Reshaping a minibinder against an OmpA family protein

A phenylalanine in a surface loop is the most distinctive residue of this site on an OmpA family protein from Alcaligenaceae. Around it lie aliphatic side chains, accessible loop backbone, several aspartates and a helix bearing arginines, so a binder meets both greasy and charged surfaces.

Target sequence: MLKDKKRTVSLLAALMTTLAISGCATMEKPIILDSDVSFAFGSADLTPEGRSRITQLVPSLIARGETRLDIIGHTDRIGDAKANMRLSERRADSVRQQIVAGGFDPDRVRARGAGASHPLVYCEQQNQRALIECLAPNRRVEINVTDIRW

Starting minibinder, 73 residues: MKFEEFMKSLDEDEQDQFHYYDGYMKLLAEDNNKALAELMEEYFNQNEKAKEYFKENKPEIFKYYEDYLKKKQ

A model of the two together, with the target as the first chain:
């Protein structure tokens, strides 16, 4: 009885080790697009700088082979939460459209918004211009690259 | 023009732009009327319907924009 439990624990430990290795292999840093540079203010329309940045990225993304792109739009917490969610969704979709226009497989790219739900920084400045400047890292679009070999 | 009618007059991108400008304008109105007026100028140059909406419905805030323009002349 006790040997069977020890054997089961050892098998689970081996499985856990295997799963941990697999999980670690999928964690790549996202490509960050600064929304203040990449989009017109309060808009999902890409600037020339935003379009150029994406156009330059696409060949390297294609060259990686079988990959999936998960594009997530983010805002800061200023203003209406529903509007921020909608803006983040539209910005992510603009990036997706530009990536597909550059030749990336549309079946391997998805876009969504997260609004203000995933901040990179937390800011409490009392001066409102300083607060807006502190929150800048949260105003972004993330391109997550996942290798889906199979 | 009432808020709902104003919003329906905007396309989807213009509605997102309104909410973005409105959020920042409300924040700046607390302590920086010059920055507020500068942001209003940027927005109203792009959207005449928004300019008319603020003139009719937010006259106290719109006054900062008007005073700012006079000072630039």

The starting binder met the target mainly through its second helix. Early in that helix, binder E12, D13 and D16 formed salt bridges with target R90, and D16 also paired with target R86. The target's phenylalanine, F41, lay against binder Y20, Y21 and Y24, along with L39 from the third helix. Farther along, binder L27 and L28 covered target I132, while binder E30 and D31 hydrogen-bonded to target Q128.

All the structures and outcomes here were predicted by computation, and none was measured in an experiment. A script chose the swaps, always in the binder, and each design was compared with its parent, the best design up to that point.

1. D13→E + L39→V ranked lower than the parent. Binder E13 still rested against target R90 and remained near the like charge of target D45, but it lost the salt bridge that aspartate had made. The shorter V39 only grazed target F41. New hydrogen bonds from binder Q17 and Y21 to the target's loop backbone appeared, while binder D31 lost its bond to target Q128. Either swap could have caused the drop, and neither was kept.

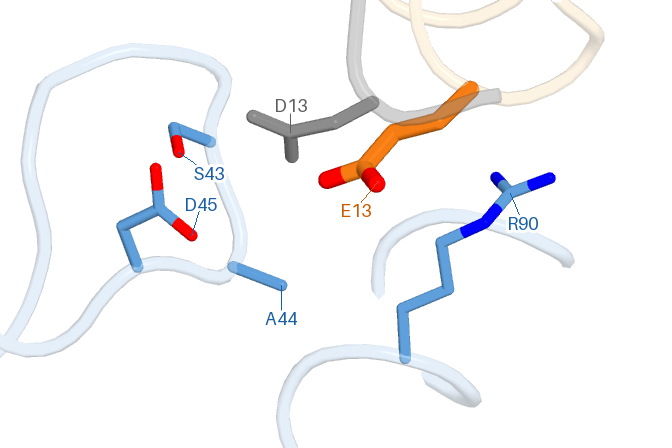
D13→E, with the old side chain in gray, the new one in orange, and target S43, A44, D45 and R90 in blue. In every panel, a dashed line is a polar contact in that particular model; the text goes by what most predictions agree on, which may be fewer bonds.

2. With E12→D + Y24→M, the design ranked far lower. It could not be placed reliably on the target, so only the parent's contacts offered clues. There, binder Y24 lay among target F41, I78 and I132 and hydrogen-bonded to target D76. Methionine is greasy but has no comparable donor, and shortening binder E12 may also have strained its salt bridge with target R90.

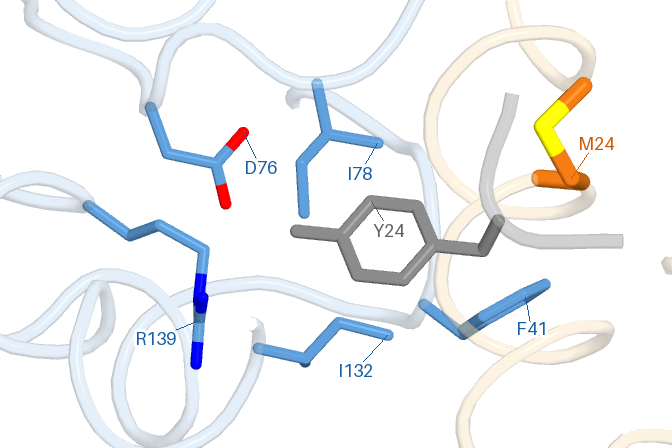
Y24→M among target F41, D76, I78, I132 and R139.

3. E12→R + Q17→D + Y24→F also ranked far lower, with no dependable model of the complex. The swaps put a positive charge where the binder had paired with target R90, placed an acid beside target G42, and removed the hydroxyl suited to bonding with target D76. Phenylalanine keeps tyrosine's ring, which makes the missing hydroxyl a tempting explanation, but either charge change could have done the damage.

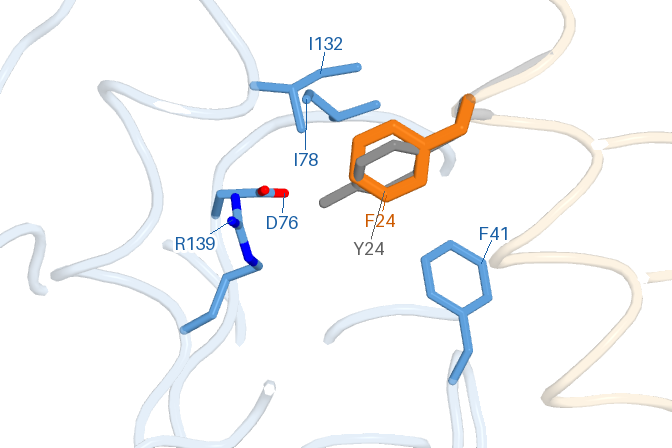
Y24→F laid onto the parent's pose, near target F41, D76, I78 and I132.

4. The single swap E12→Q ranked lower. Binder Q12 leaned on target R86 and no longer formed a salt bridge with target R90. Glutamine is about the size of glutamate but neutral, so this was a fairly clean comparison. It suggested that negative charge was useful opposite the target's arginines.

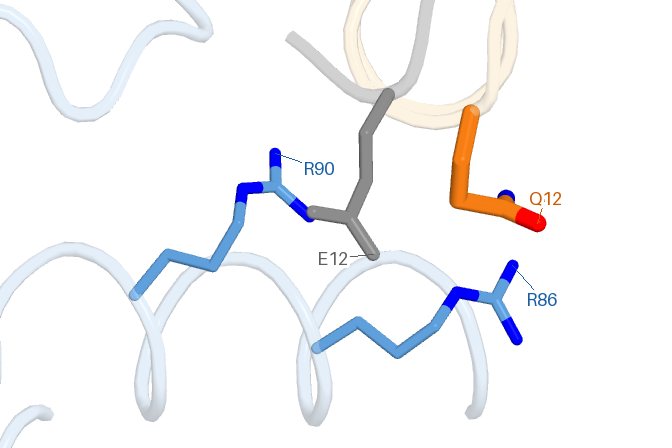
E12→Q beside target R86 and R90.

5. L27→I ranked about level with the parent and was not adopted. Isoleucine kept leucine's contacts with target I78, Q128 and I132 but gave up target L131, which therefore seemed dispensable. Elsewhere, binder H19 picked up target D80, and binder E12 lost its salt bridge with target R90. Since that loss brought no net penalty here, the bridge alone may not explain design 4.

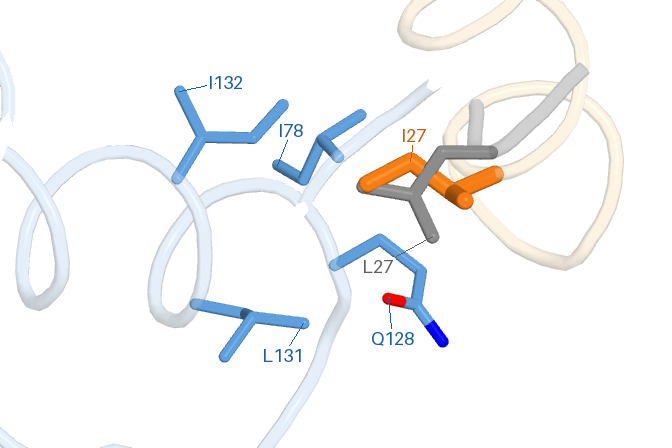
L27→I with target I78, Q128, L131 and I132.

6. The pair G23→D + A35→D ranked far lower, and its placement on the target was uncertain. In the parent, binder G23 just brushed target I78 and G79, and binder A35, in the third helix, just brushed target R129. A small residue with little contact may be leaving room for the partners to approach. Aspartate at either position could have crowded that space or buried a charge.

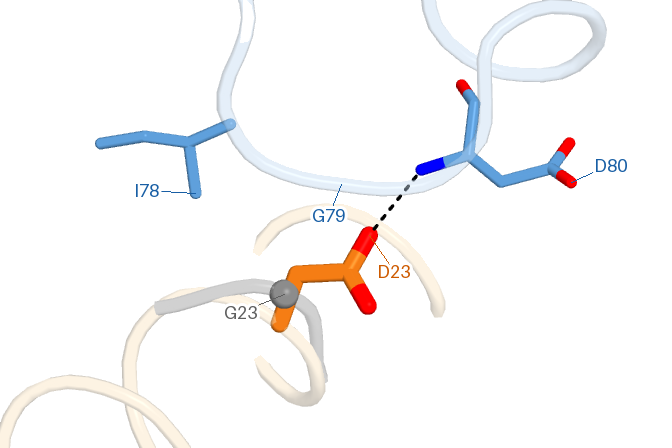
G23→D next to target I78, G79 and D80.

7. Y20→D + Y24→R ranked far lower and gave no trustworthy complex. Binder Y20 had rested on target F41, G42 and L87, while binder Y24 had spanned target F41, I78 and I132. Both central rings were replaced by charged groups at once. A short carboxylate is costly to strip of water against a hydrophobic surface, but this design could not separate the effects of the two swaps.

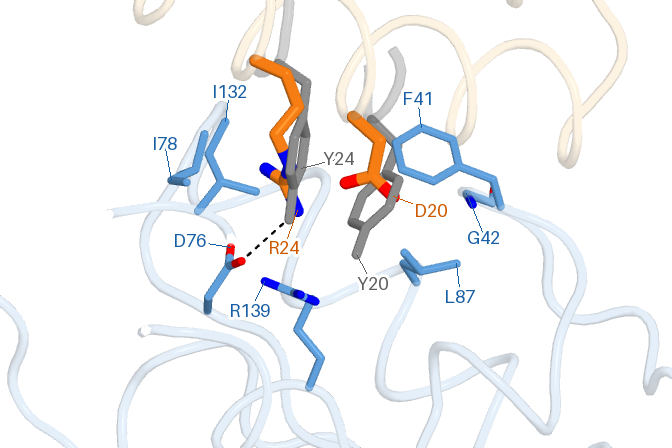
Y20→D + Y24→R with target F41, G42, D76, I78, L87 and I132.

8. After Y21→R + N32→F + L39→F, the design ranked far lower, without a well-defined position on the target. Binder Y21 and L39 had both touched target F41, so a charge at one and a bulkier ring at the other may have distorted the surface that received it. Binder N32, in the loop after the second helix, had only skimmed target R129, though its replacement could also have contributed.

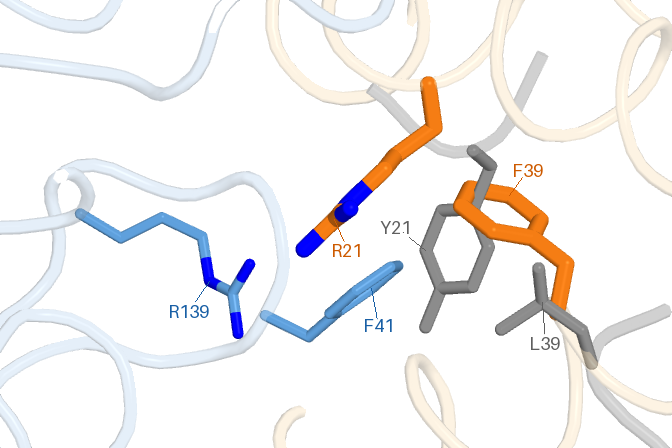
Y21→R + L39→F near target F41 and R139.

9. L27→V ranked lower. Valine still reached target I78 and Q128 but lost both L131 and I132. Isoleucine, which is also branched close to the backbone, had kept target I132 and held level in design 5. The likelier problem was therefore valine's shorter reach across this hydrophobic patch.

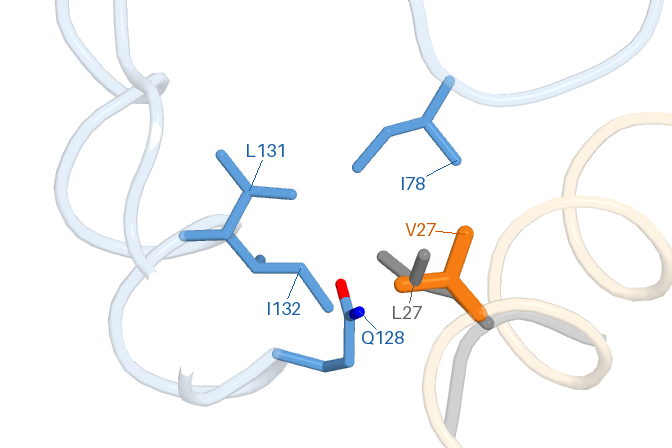
L27→V facing target I78, Q128, L131 and I132.

10. The combination Y21→R + L27→M ranked lower as well. Binder R21 stayed against target F41 and hydrogen-bonded to its backbone. Binder M27 kept target I78, Q128 and I132, lost L131, and bonded to Q128 through its own backbone. Binder E12 gained a salt bridge with target R86, but binder H19 and L28 came away from target A83 and I132, respectively. The lost packing may have outweighed the added polar contacts.

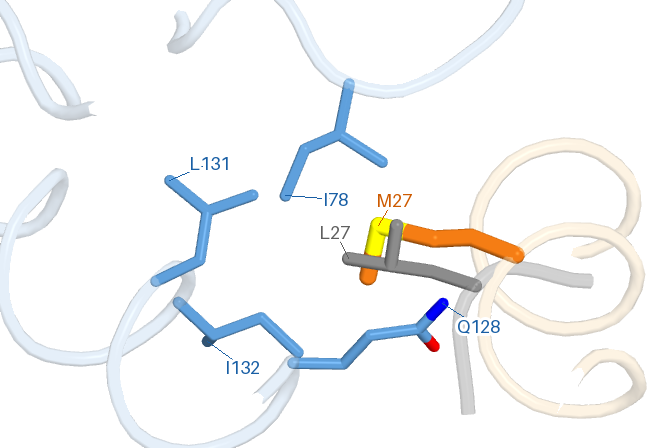
L27→M beside target I78, Q128, L131 and I132.

11. D13→N + Q17→N + Y21→F ranked lower. Binder N13 no longer set a like charge near target D45, but it held target R90 with a neutral hydrogen bond in place of the salt bridge. Binder N17 bonded to the backbone of target F41 and G42. Binder F21 kept its contact with F41, whereas binder Y24 lost its own. As in design 1, losing the bridge at position 13 accompanied a drop, although neither design isolated it.

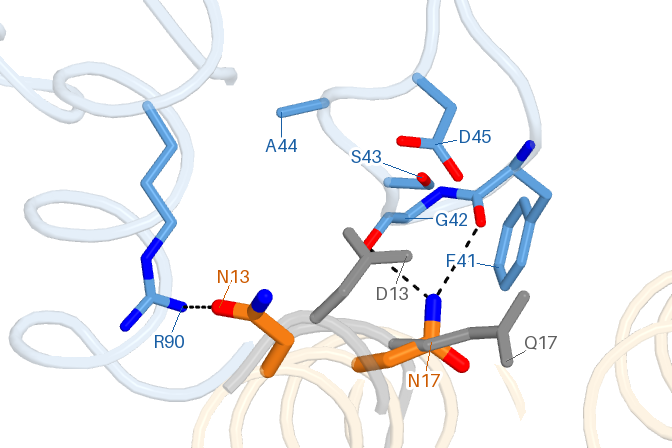
D13→N + Q17→N along target F41, G42, S43, A44, D45 and R90.

12. On its own, N32→Q ranked far lower, and no reliable bound arrangement emerged. The swap added just a methylene to a binder residue that had scarcely met target R129, so the contacts did not explain the result. Asparagine can adopt backbone angles that glutamine favors less, and the loop may have depended on that. The same effect could have contributed to design 8.

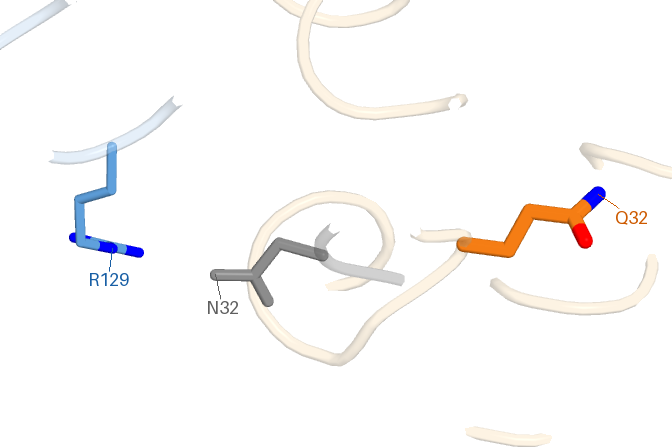
N32→Q laid onto the parent's pose, with target R129.

13. Q17→K + F62→Y ranked higher and replaced the starting design as the parent. Binder K17 stayed against target G42 and added a hydrogen bond between their backbones. Because that bond did not involve lysine's amine, it may have reflected a small shift in how the helix sat. Binder position 62, in the fifth helix, made no consistent target contact before or after, but an indirect contribution could not be excluded.

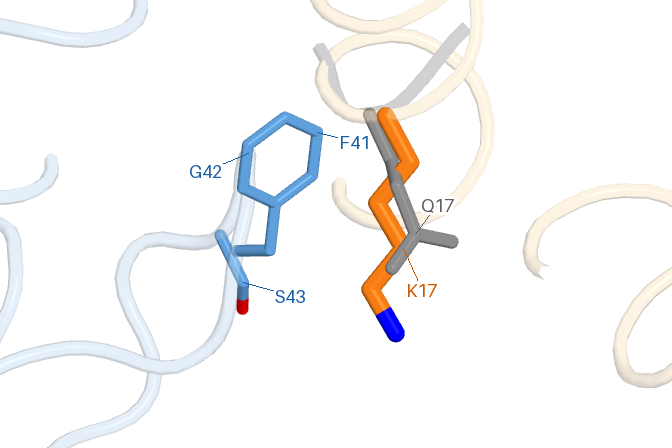
Q17→K beside target F41, G42 and S43.

14. D16→G + L28→Y ranked far lower than this new parent, leaving the binding geometry unresolved. Binder D16 had lain against target L87 and R90 and formed a salt bridge with the arginine. Glycine cannot make those side-chain contacts and also tends to destabilize a helix. At binder position 28, tyrosine may have been too large for leucine's place on target I132.

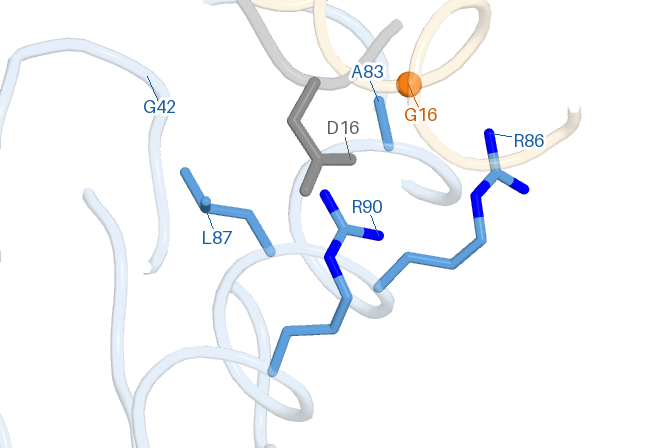
D16→G with target A83, R86, L87 and R90.

15. With D16→E + H19→Q + Y21→H, the design again ranked far lower and could not be positioned with confidence. Glutamate kept the charge facing target R90 but extended its reach. The other swaps removed the binder ring that had rested on target A83 and put a smaller, more polar ring by target F41. Side-chain length may have mattered at position 16, though the blame could not be divided.

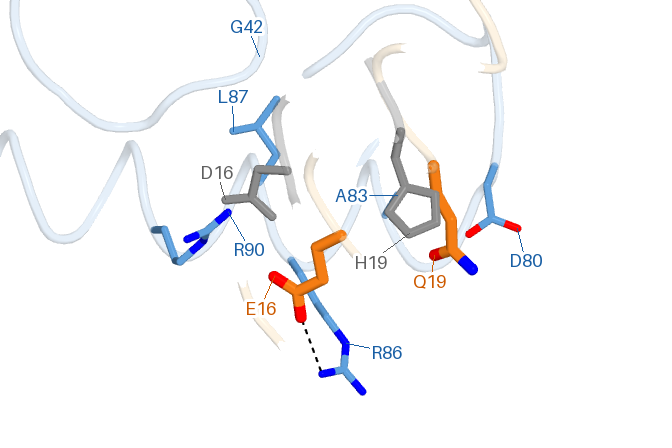
D16→E + H19→Q near target D80, A83, R86, L87 and R90.

16. Y20→Q ranked higher and was carried forward. Binder Q20 preserved tyrosine's contacts with target F41, G42 and L87 and added a hydrogen bond to target N84. Binder L28 also gained target Q128, while binder L39 left target F41. This lone swap showed that the model did not require a ring here. Glutamine probably suited the spot by combining packing with a neutral amide, which the shorter, charged aspartate of design 7 could not offer.

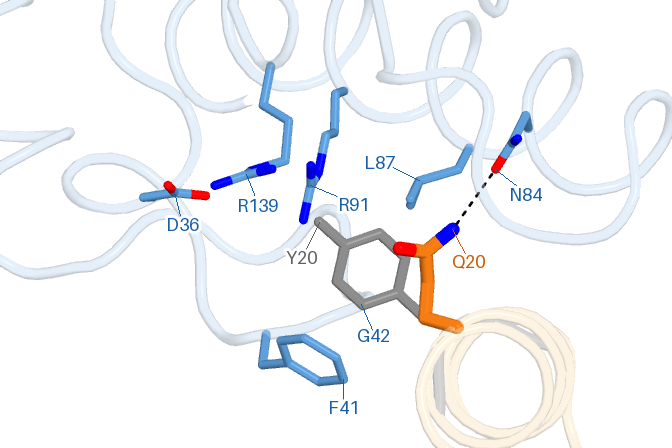
Y20→Q among target F41, G42, N84 and L87.

17. D22→F + Y24→R + K58→H ranked higher, and all three swaps were kept. Binder R24 retained target F41 and I132, gave up I78, and replaced tyrosine's hydrogen bond to target D76 with a salt bridge, despite the nearby positive charge of target R139. Binder D13 gained contacts with target S43 and A44, binder Q15 bonded to target R86, and binder L27 lost target L131. Binder positions 22 and 58 had no lasting target contact before or after, making R24 a plausible but unproven source of the gain. The same arginine had accompanied D20 in design 7, so that drop may have come from the aspartate or from the pairing.

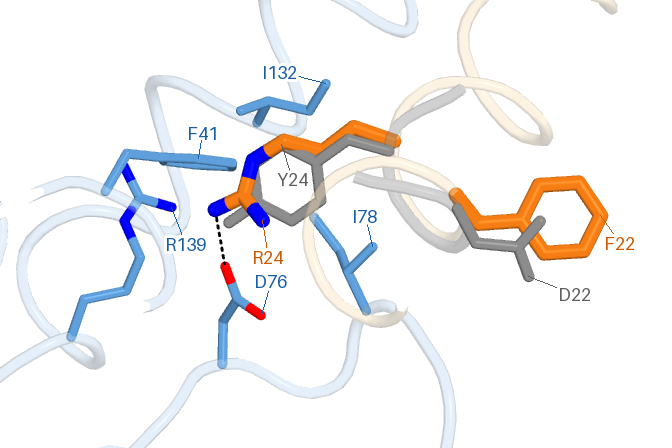
Y24→R + D22→F, with target F41, D76, I78, I132 and R139.

Design 17 was the best overall. It carried Q17→K + Y20→Q + D22→F + Y24→R + K58→H + F62→Y, ranked far higher than the start, and had a confidently predicted interface.

Final sequence: MKFEEFMKSLDEDEQDKFHQYFGRMKLLAEDNNKALAELMEEYFNQNEKAKEYFKENHPEIYKYYEDYLKKKQ

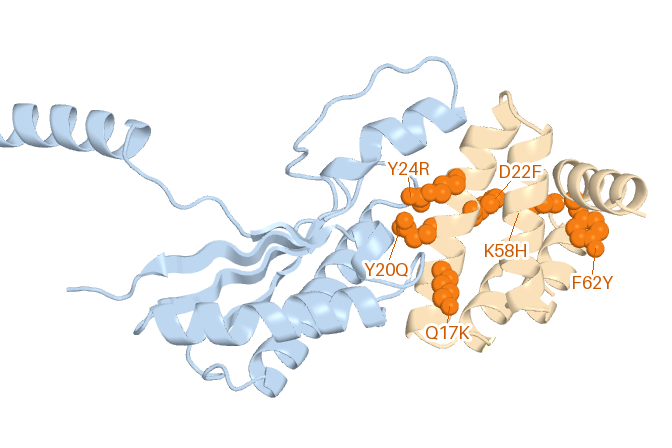
The whole final complex, with the target in pale blue, the binder in pale orange, and side chains that differ from the start as orange spheres.

Against this target, the predictions favor a binder helix that is acidic at one end, mixes packing with polar bonds in the middle, and turns aliphatic toward the other end. Binder E12, D13 and D16 supply the charge opposite target R86 and R90. Every design that neutralized, reversed or resized these acids ranked lower, although only position 12 was changed alone.

Around target F41, the predictions favor side chains long enough to pack while reaching a polar partner. Binder Q20 does this with target N84, and binder position 24 does it with target D76, using tyrosine or, in the best design, arginine. Binder K17 against target G42 and binder Y21 against F41 complete this region. On the patch around target I78 and I132, leucine or isoleucine suits binder position 27, with L28 alongside and binder E30 and D31 bonding to target Q128.

The predictions argue against shortening binder position 27 to valine or replacing the binder's loop residue N32. Less firmly, since these swaps came in groups, they disfavor aspartate at binder positions 17, 20, 23 and 35, and a side chain at position 24 that cannot donate a hydrogen bond. Extra hydrogen bonds appeared in lower-ranked designs too, and the clearest predicted gain came from a side chain that added one while keeping its own packing.